# Binder substitutions against a DUF2513 protein

The target was a DUF2513 domain-containing protein from Coriobacteriia.

Target sequence: MTRDYDTMRTVLAIVAANDGPTSYGDFISVRDEAALKRELARLEADGLIESTIEFQDGSGICLGGEISGLTPEGREFFRLIENDRVWALVSRTLDSAGIDVSYPLLKEVSEEIVKRYVIGFIPDM

Starting minibinder: SISRKELLLLARVMVGIDPLSRARRYAIRKGDKDFLRRVYESAKKLAEIHPVANELVRELKADV

Folding the sequences together gives this model.
């Protein structure tokens, strides 16, 4: 797999925790800067964050900008995966499958796991 | 490659494997053969849905 799903989730979590804009510097905890940049770009392209952050071609130096927040879609998705046990199951599912998935399919996998996780801890209704 | 349908079945079964693996380790530690057999039967049901559970079934078969 070429996606760094843990980095993706960390970005969403940091953005969700801020009571305002998120700057590139707020991601100092993310040690793999190349993965951070890839996942930021993917999250924006998938419509999960609203970002104006730009990087200089070649150098990769951040030129400024900010993430104003999670989109409604991004907030809904983060709500699914913010639980660590759910996320562990999502991660293991993707690892077992051995492929990267599009955002819509990643969301479907996450929804299936949340549904089954909840049913497994709540008696049949 | 894996289809959308197969991936979602894999996800469903993965949710079940984790607690069964923990239950297996517990049952072995306590010597609880009746519980171990119940875990084995549950794992077989998961493997009918998706083969990712086959390894767990194999381990349990050796235990019971």
């Amino acid at each position: 797999m070429t996606r760094d799903y843990d980095t993706m989730r960390t970005v969403l979590a940091i953005v969700a925790a801020n009571d305002g804009p998120t700057s590139y510097g707020d991601f100092i905890s993310v040690r793999d800067e190349a993965a951070l940049k890839r996942e930021l770009a993917r999250l924006e392209a998938d419509g999960l964050i609203e970002s104006t952050i730009e990087f200089q071609d070649g150098s990769g130096i951040c030129l400024g900008g900010e993430i104003s927040g999670l989109t409604p879609e991004g907030r809904e998705f983060f709500r699914l995966i913010e639980n660590d046990r759910v996320w562990a199951l999502v991660s293991r599912t993707l690892d077992s499958a051995g492929i990267d998935v599009s955002y819509p399919l990643l969301k479907e996998v996450s929804e299936e796991i949340v549904k089954r996780y909840v049913i497994g801890f709540i008696p049949d209704m | 490659s894996i289809s959308r349908k197969e991936l979602l079945l894999l996800a469903r079964v993965m949710v079940g494997i984790d607690p069964l693996s923990r239950a297996r380790r517990y049952a072995i530690r306590k010597g609880d053969k009746d519980f171990l057999r119940r875990v084995y039967e549950s794992a077989k049901k998961l493997a009918e849905i998706h083969p990712v559970a086959n390894e767990l079934v194999r381990e349990l078969k050796a235990d019971v």

All structures and effects on binding were computed rather than measured, and reflect how a structure prediction model judged each interface.

## The middle of the binder's first helix

The first candidate combined A11D and R12Q in the binder and was predicted to bind much more weakly than the starting design. Binder Ala11 had rested against target Ile113, while binder Arg12 had formed a salt bridge with target Glu112 beside the like-charged Arg116. No reliable pose emerged. Burying a carboxylate against isoleucine was a plausible cause, though the loss of arginine may also have mattered.

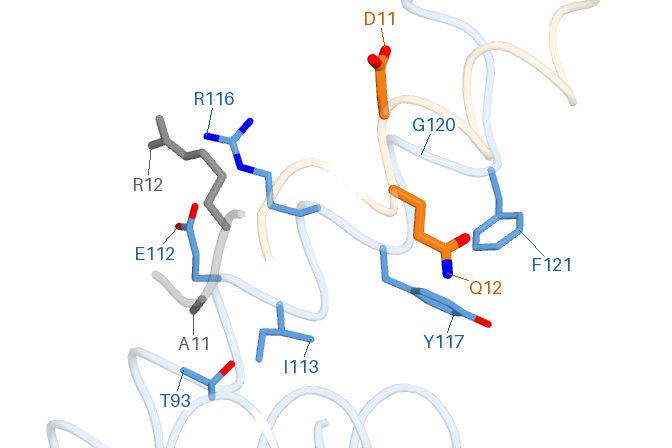
A11D and R12Q laid onto the earlier pose near target Glu112, Ile113 and Arg116, with old side chains gray, new ones orange and target residues blue. In every panel, a dashed line is a polar contact in that particular model; the text counts only contacts that most of the models share.

With M14I and P19H, predicted affinity increased, and this candidate became the running best. Binder Ile14 kept methionine's contact with target Arg92 and added Leu89. Binder His19 reached target Gly120 and Phe121, where proline had made no lasting contact. Either addition could have helped by extending the packed surface.

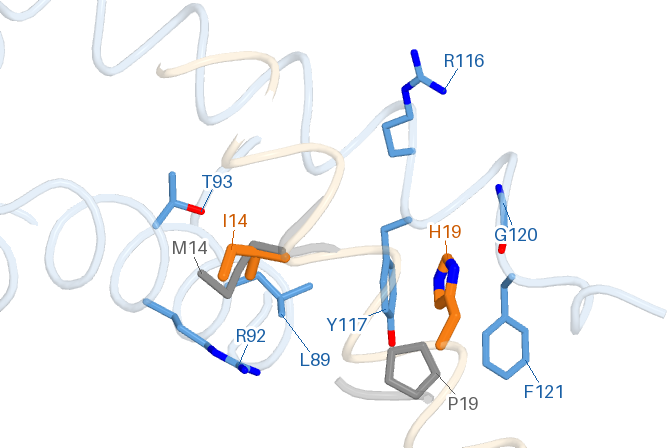
M14I and P19H with target Leu89, Arg92, Gly120 and Phe121.

L8V with V15A was predicted to weaken binding. Binder position 8 traded target Glu108 and Val109 for Glu112, and binder Ala15 kept target Arg116 but lost Ile113. New contacts elsewhere, including binder Leu7 with target Val101, apparently did not make up for shortening these hydrophobic side chains.

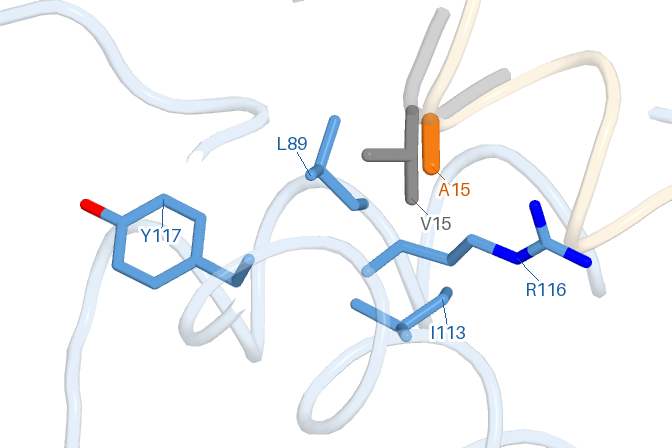
V15A beside target Ile113 and Arg116.

## Around target Glu108, Glu112 and Arg116

R4Y and R12Q together gave a large predicted loss. Binder Tyr4 still lay against target Leu105 and Glu108, but a hydrogen bond replaced the salt bridge to Glu108, which also lost contact with binder Leu8. Binder Gln12 kept its packing and hydrogen-bonded to target Glu112. Neutral groups seemed poor replacements for positive charges along this acidic stretch.

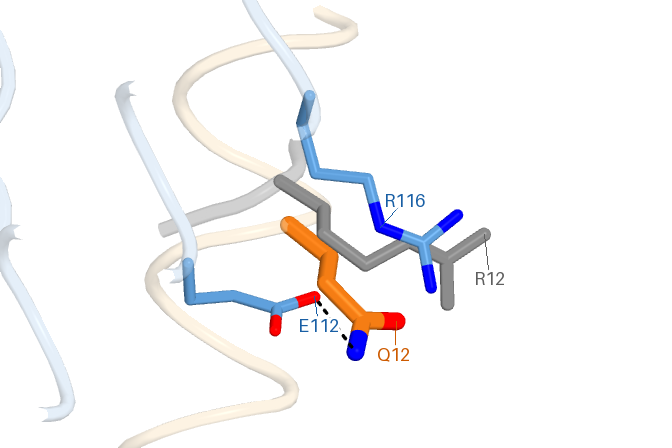
R12Q beside target Glu112 and Arg116.

Predicted affinity fell sharply with V15E and R22H. Binder Glu15 gained a salt bridge to target Arg116 but gave up valine's contact with target Ile113. Binder His22 hydrogen-bonded to target Arg85, removing a pairing of like charges. Both polar contacts looked favorable, so lost hydrophobic packing at position 15 was the likelier cause.

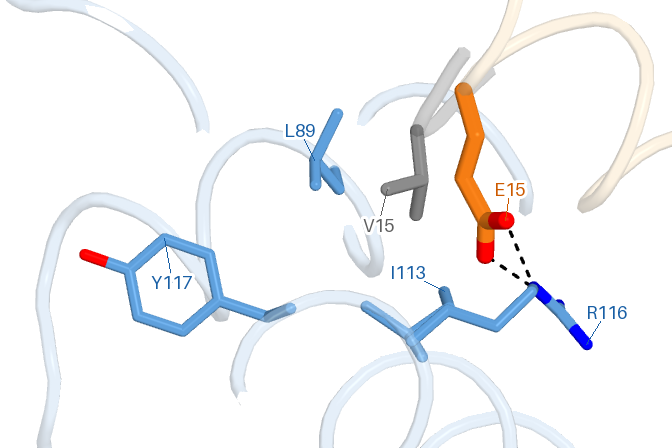
V15E with target Leu89, Ile113, Arg116 and Tyr117.

## The binder's N-terminal end and the surface around target Ala97

The candidate carrying I2M and G16A was predicted to bind more tightly and became the running best. In the binder's opening loop, Met2 touched target Ala97, whereas isoleucine had touched target Ile99. Binder position 16 had no stable partner before or after, although alanine generally supports a helix better than glycine. The two effects could not be separated.

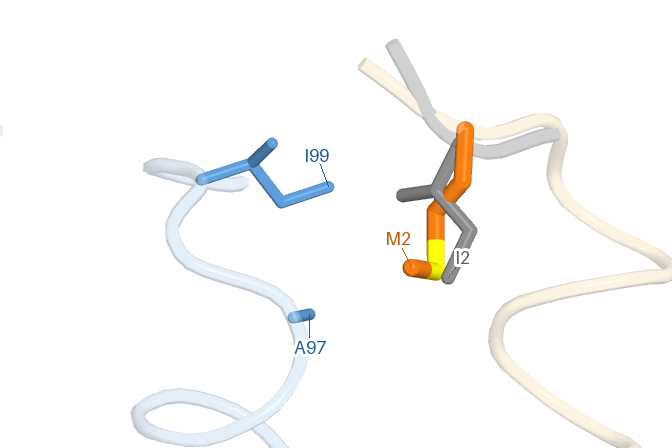
I2M near target Ala97 and Ile99.

L7A with I17V was expected to hurt considerably. Binder Leu7 had spanned target Leu105 and Val109, and alanine reached only Leu105. Binder position 17 lost only a glancing contact with target Arg92, which suggested that the gap at position 7 cost more.

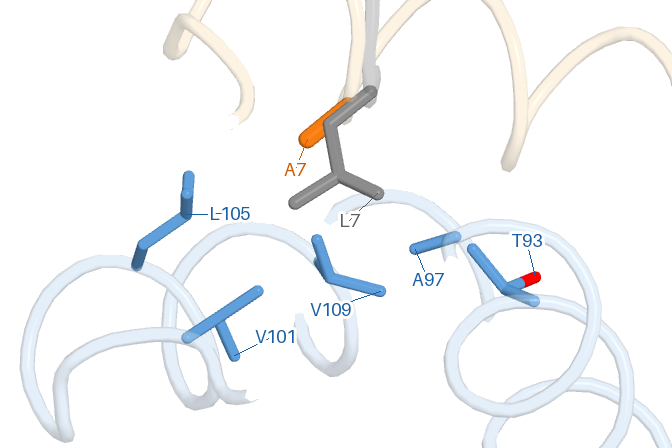
L7A facing target Val101, Leu105 and Val109.

L10P and I14V brought a steep drop in predicted affinity. Binder Leu10 had covered target Thr93, Ser96 and Ala97, and binder Ile14 had met target Leu89 and Arg92. The new complex could not be modelled with confidence. Proline lacks a backbone amide hydrogen and may have disrupted the binding helix.

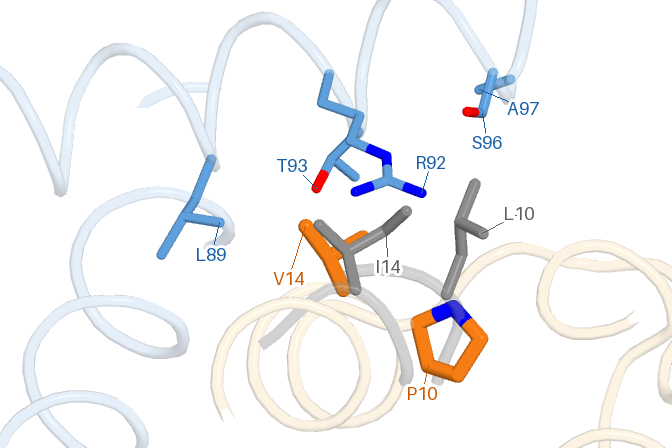
L10P and I14V superimposed on the earlier pose, with target Leu89, Arg92, Thr93, Ser96 and Ala97.

R4K with L10E was predicted to weaken binding greatly. Binder Lys4 preserved arginine's contacts, including the salt bridge to target Glu108. Binder Glu10 hydrogen-bonded to target Ser96 but no longer covered Thr93 or Ala97, suggesting that this patch preferred a nonpolar partner.

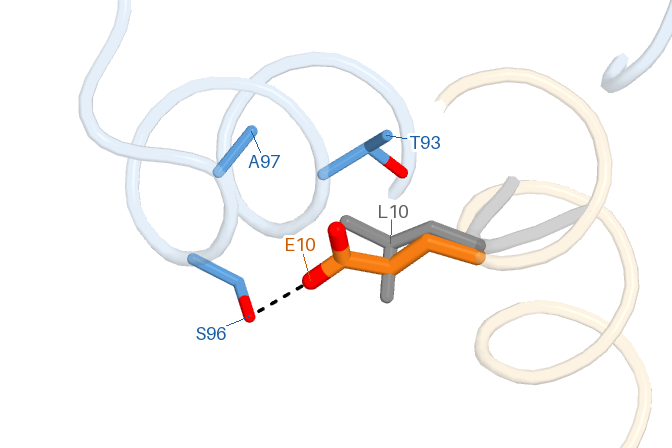
L10E beside target Thr93, Ser96 and Ala97.

## The target's acidic edge

Pairing R4Y with R12E produced a large predicted loss. Binder Tyr4 again exchanged the salt bridge to target Glu108 for a hydrogen bond. Binder Glu12 formed a salt bridge with target Arg116 but placed negative charge beside target Glu112, arginine's former partner. Complementing the target's glutamates appeared more valuable than complementing its arginine.

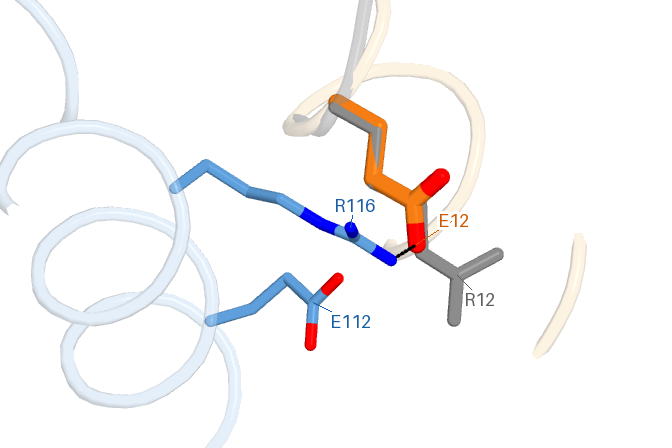
R12E with target Glu112 and Arg116.

The R4Y and R22D candidate was predicted to bind more weakly. Binder Asp22 turned the like-charge pairing with target Arg85 into a salt bridge, although binder Arg25 now lay near that same residue. As in every Tyr4 candidate, target Glu108 lost both its salt bridge and its contact with binder Leu8. The loss was milder than with R4Y and R12E, consistent with a benefit from keeping binder Arg12, adding Asp22, or both.

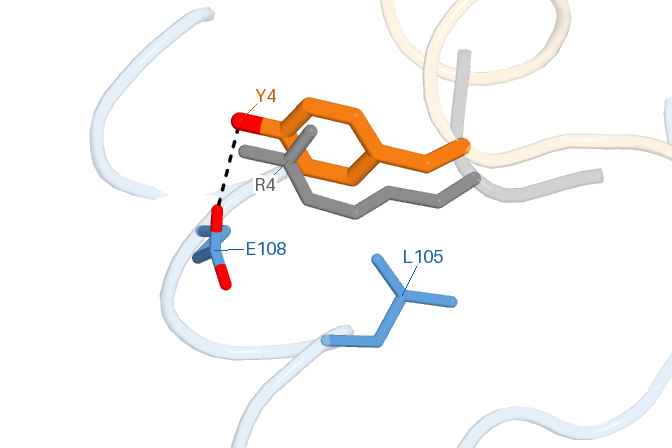
R4Y against target Leu105 and Glu108.

Predicted affinity decreased with L8F and I17Q. Binder Phe8 touched target Glu112 as well as Glu108 and Val109, but binder Arg4 lost its packing against target Glu108. Binder position 17 no longer grazed target Arg92. The larger ring may have gained surface at its neighbor's expense.

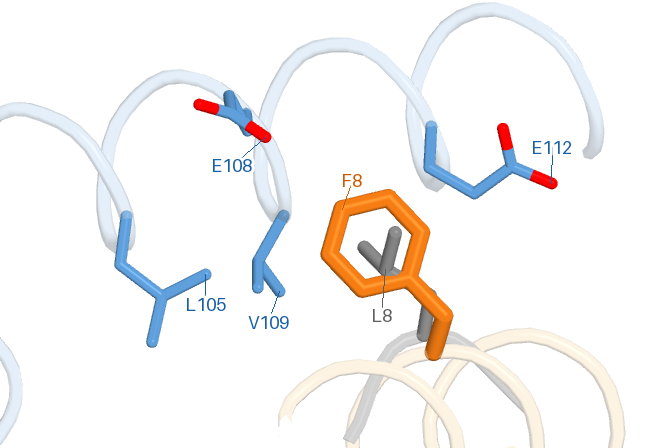
L8F among target Leu105, Glu108, Val109 and Glu112.

## The center of the interface and its periphery

A11W with V15Y was predicted to bind far more weakly. Binder Ala11 and Val15 had both contacted target Ile113, and the aromatic replacements yielded no trustworthy pose. The rings probably needed more room than the closely packed helices allowed.

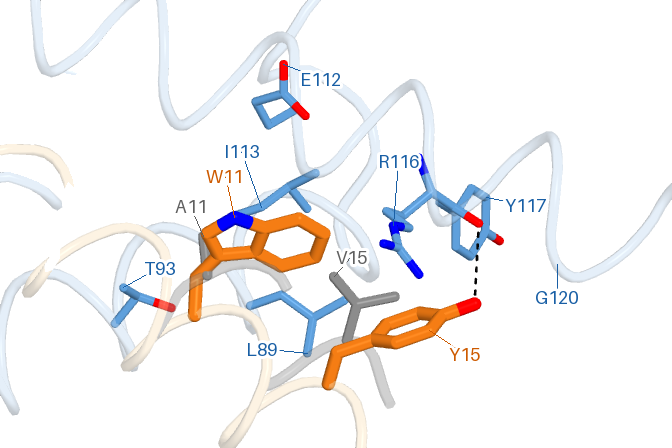
A11W and V15Y with target Glu112, Ile113, Arg116 and Tyr117.

A23Q and K30T gave a predicted gain and were carried into the running best. Neither binder position had held a steady target contact. Afterward, binder Gln23 only brushed target Asp124, and binder Thr30 still had no partner. The contacts did not explain the gain.

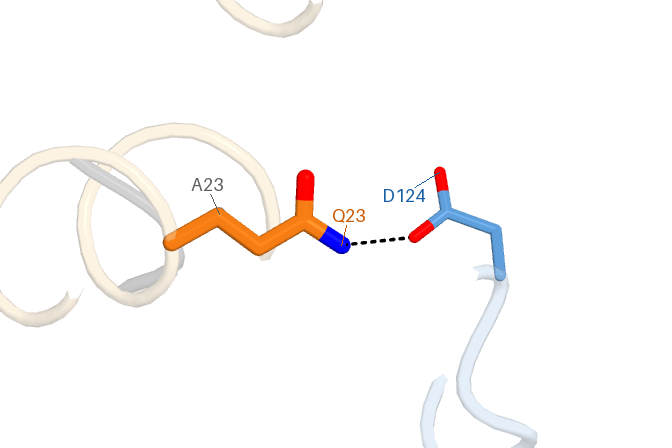
A23Q near target Asp124.

L10H and A11I were expected to hurt binding severely. The original binder residues had packed against target Thr93, Ser96 and Ala97 from position 10, and target Ile113 from position 11. The candidate could not be placed reliably. A more polar residue at 10 and a bulky, branched one at 11 were both plausible causes.

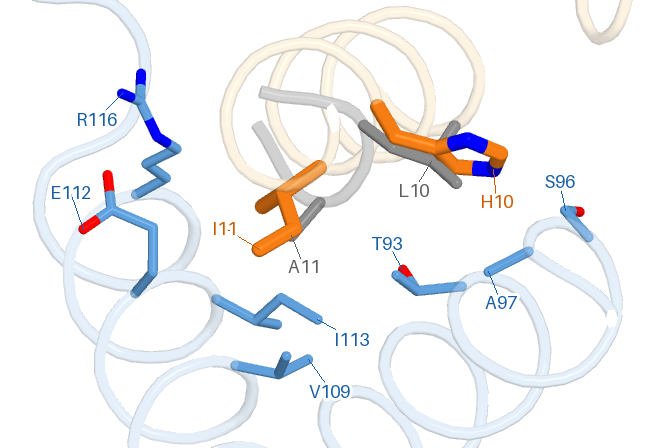
L10H and A11I with target Thr93, Ser96, Ala97 and Ile113.

With A11L and D18E, predicted affinity dropped sharply. Binder Asp18 had touched target Leu89, but without a dependable pose the fate of that contact was unknown. Crowding by binder Leu11 near target Ile113 would fit the earlier candidates that enlarged this position.

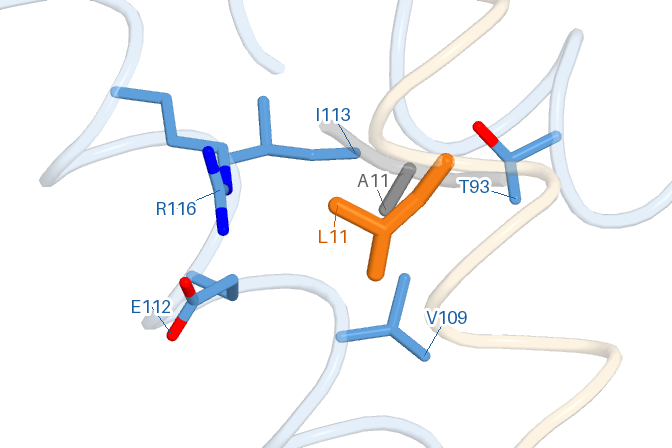
A11L near target Val109, Glu112 and Ile113.

I17D with Q23R left predicted binding about the same, so the running best was retained. Binder Asp17 turned a marginal contact with target Arg92 into a salt bridge, while binder Arg23 lost glutamine's faint contact with target Asp124. These peripheral effects may have been small or may have cancelled.

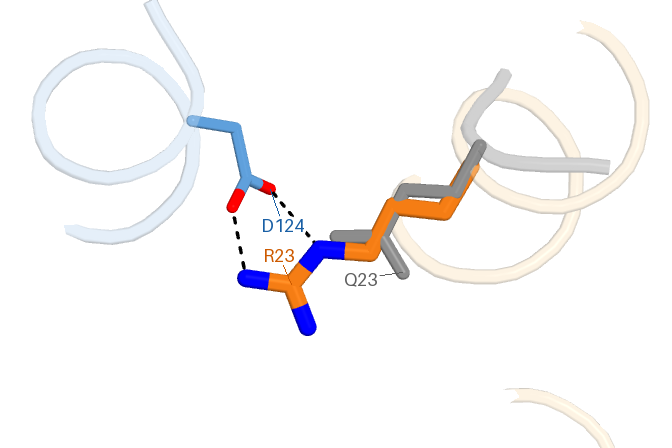
Q23R near target Asp124.

## The binder's hydrophobic face

L7V with A11L was predicted to weaken binding greatly. Binder Val7 lost target Val109, as alanine had. Binder Leu11 reached target Val109, Glu112 and Ile113, but binder Arg4, Leu8 and Arg12 all lost some packing. The leucine may have wedged the helices apart, although no candidate changed position 11 alone.

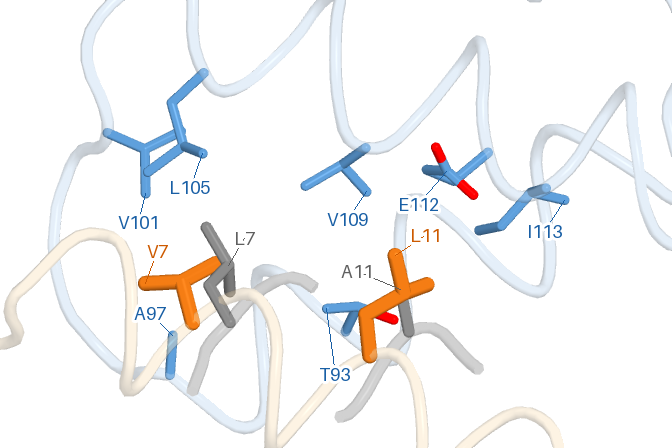
L7V and A11L with target Leu105, Val109, Glu112 and Ile113.

L10I and R12D gave a predicted loss. Binder Ile10 kept target Thr93 and Ala97 but lost Ser96. Binder Asp12, like glutamate before it, bridged to target Arg116 while sitting close to the like-charged Glu112. Reduced packing, the charge reversal or both could have been responsible.

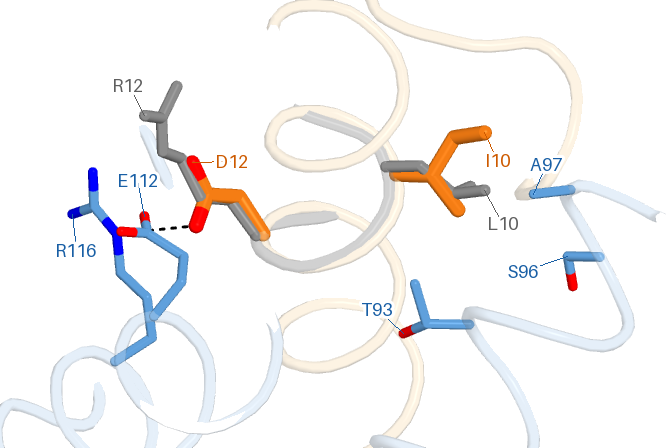
L10I and R12D with target Thr93, Ser96, Ala97, Glu112 and Arg116.

## The whole interface

The best design overall carried I2M, M14I, G16A, P19H, A23Q and K30T, and was predicted to bind much more tightly than the start, with a confidently modelled interface.

Final sequence: SMSRKELLLLARVIVAIDHLSRQRRYAIRTGDKDFLRRVYESAKKLAEIHPVANELVRELKADV

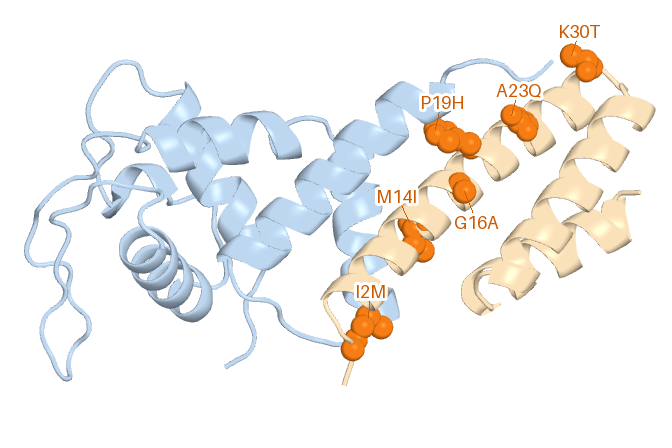
The final complex, with the target pale blue, the binder pale orange and side chains that differ from the start as orange spheres.

The predictions favored a binder helix with a closely fitted hydrophobic face, though paired substitutions made each positional preference an inference. That face placed binder Leu7 and Leu8 around target Val109, binder Leu10 over target Thr93, Ser96 and Ala97, and the binder's small Ala11 and Val15 against target Ile113. Positive side chains at binder positions 4 and 12 complemented target Glu108 and Glu112. Predicted gains accompanied packing at the ends of this face, with binder Met2 on target Ala97, binder Ile14 on target Leu89 and Arg92, and binder His19 on target Gly120 and Phe121.

In the binder, the predictions disfavored enlarging Ala11, shortening Leu7, resizing Leu8 or Val15, putting proline or polar residues at position 10, charging position 15, and removing the positive charges at 4 and 12. They generally favored preserving the existing packing over trading it for a new hydrogen bond or salt bridge.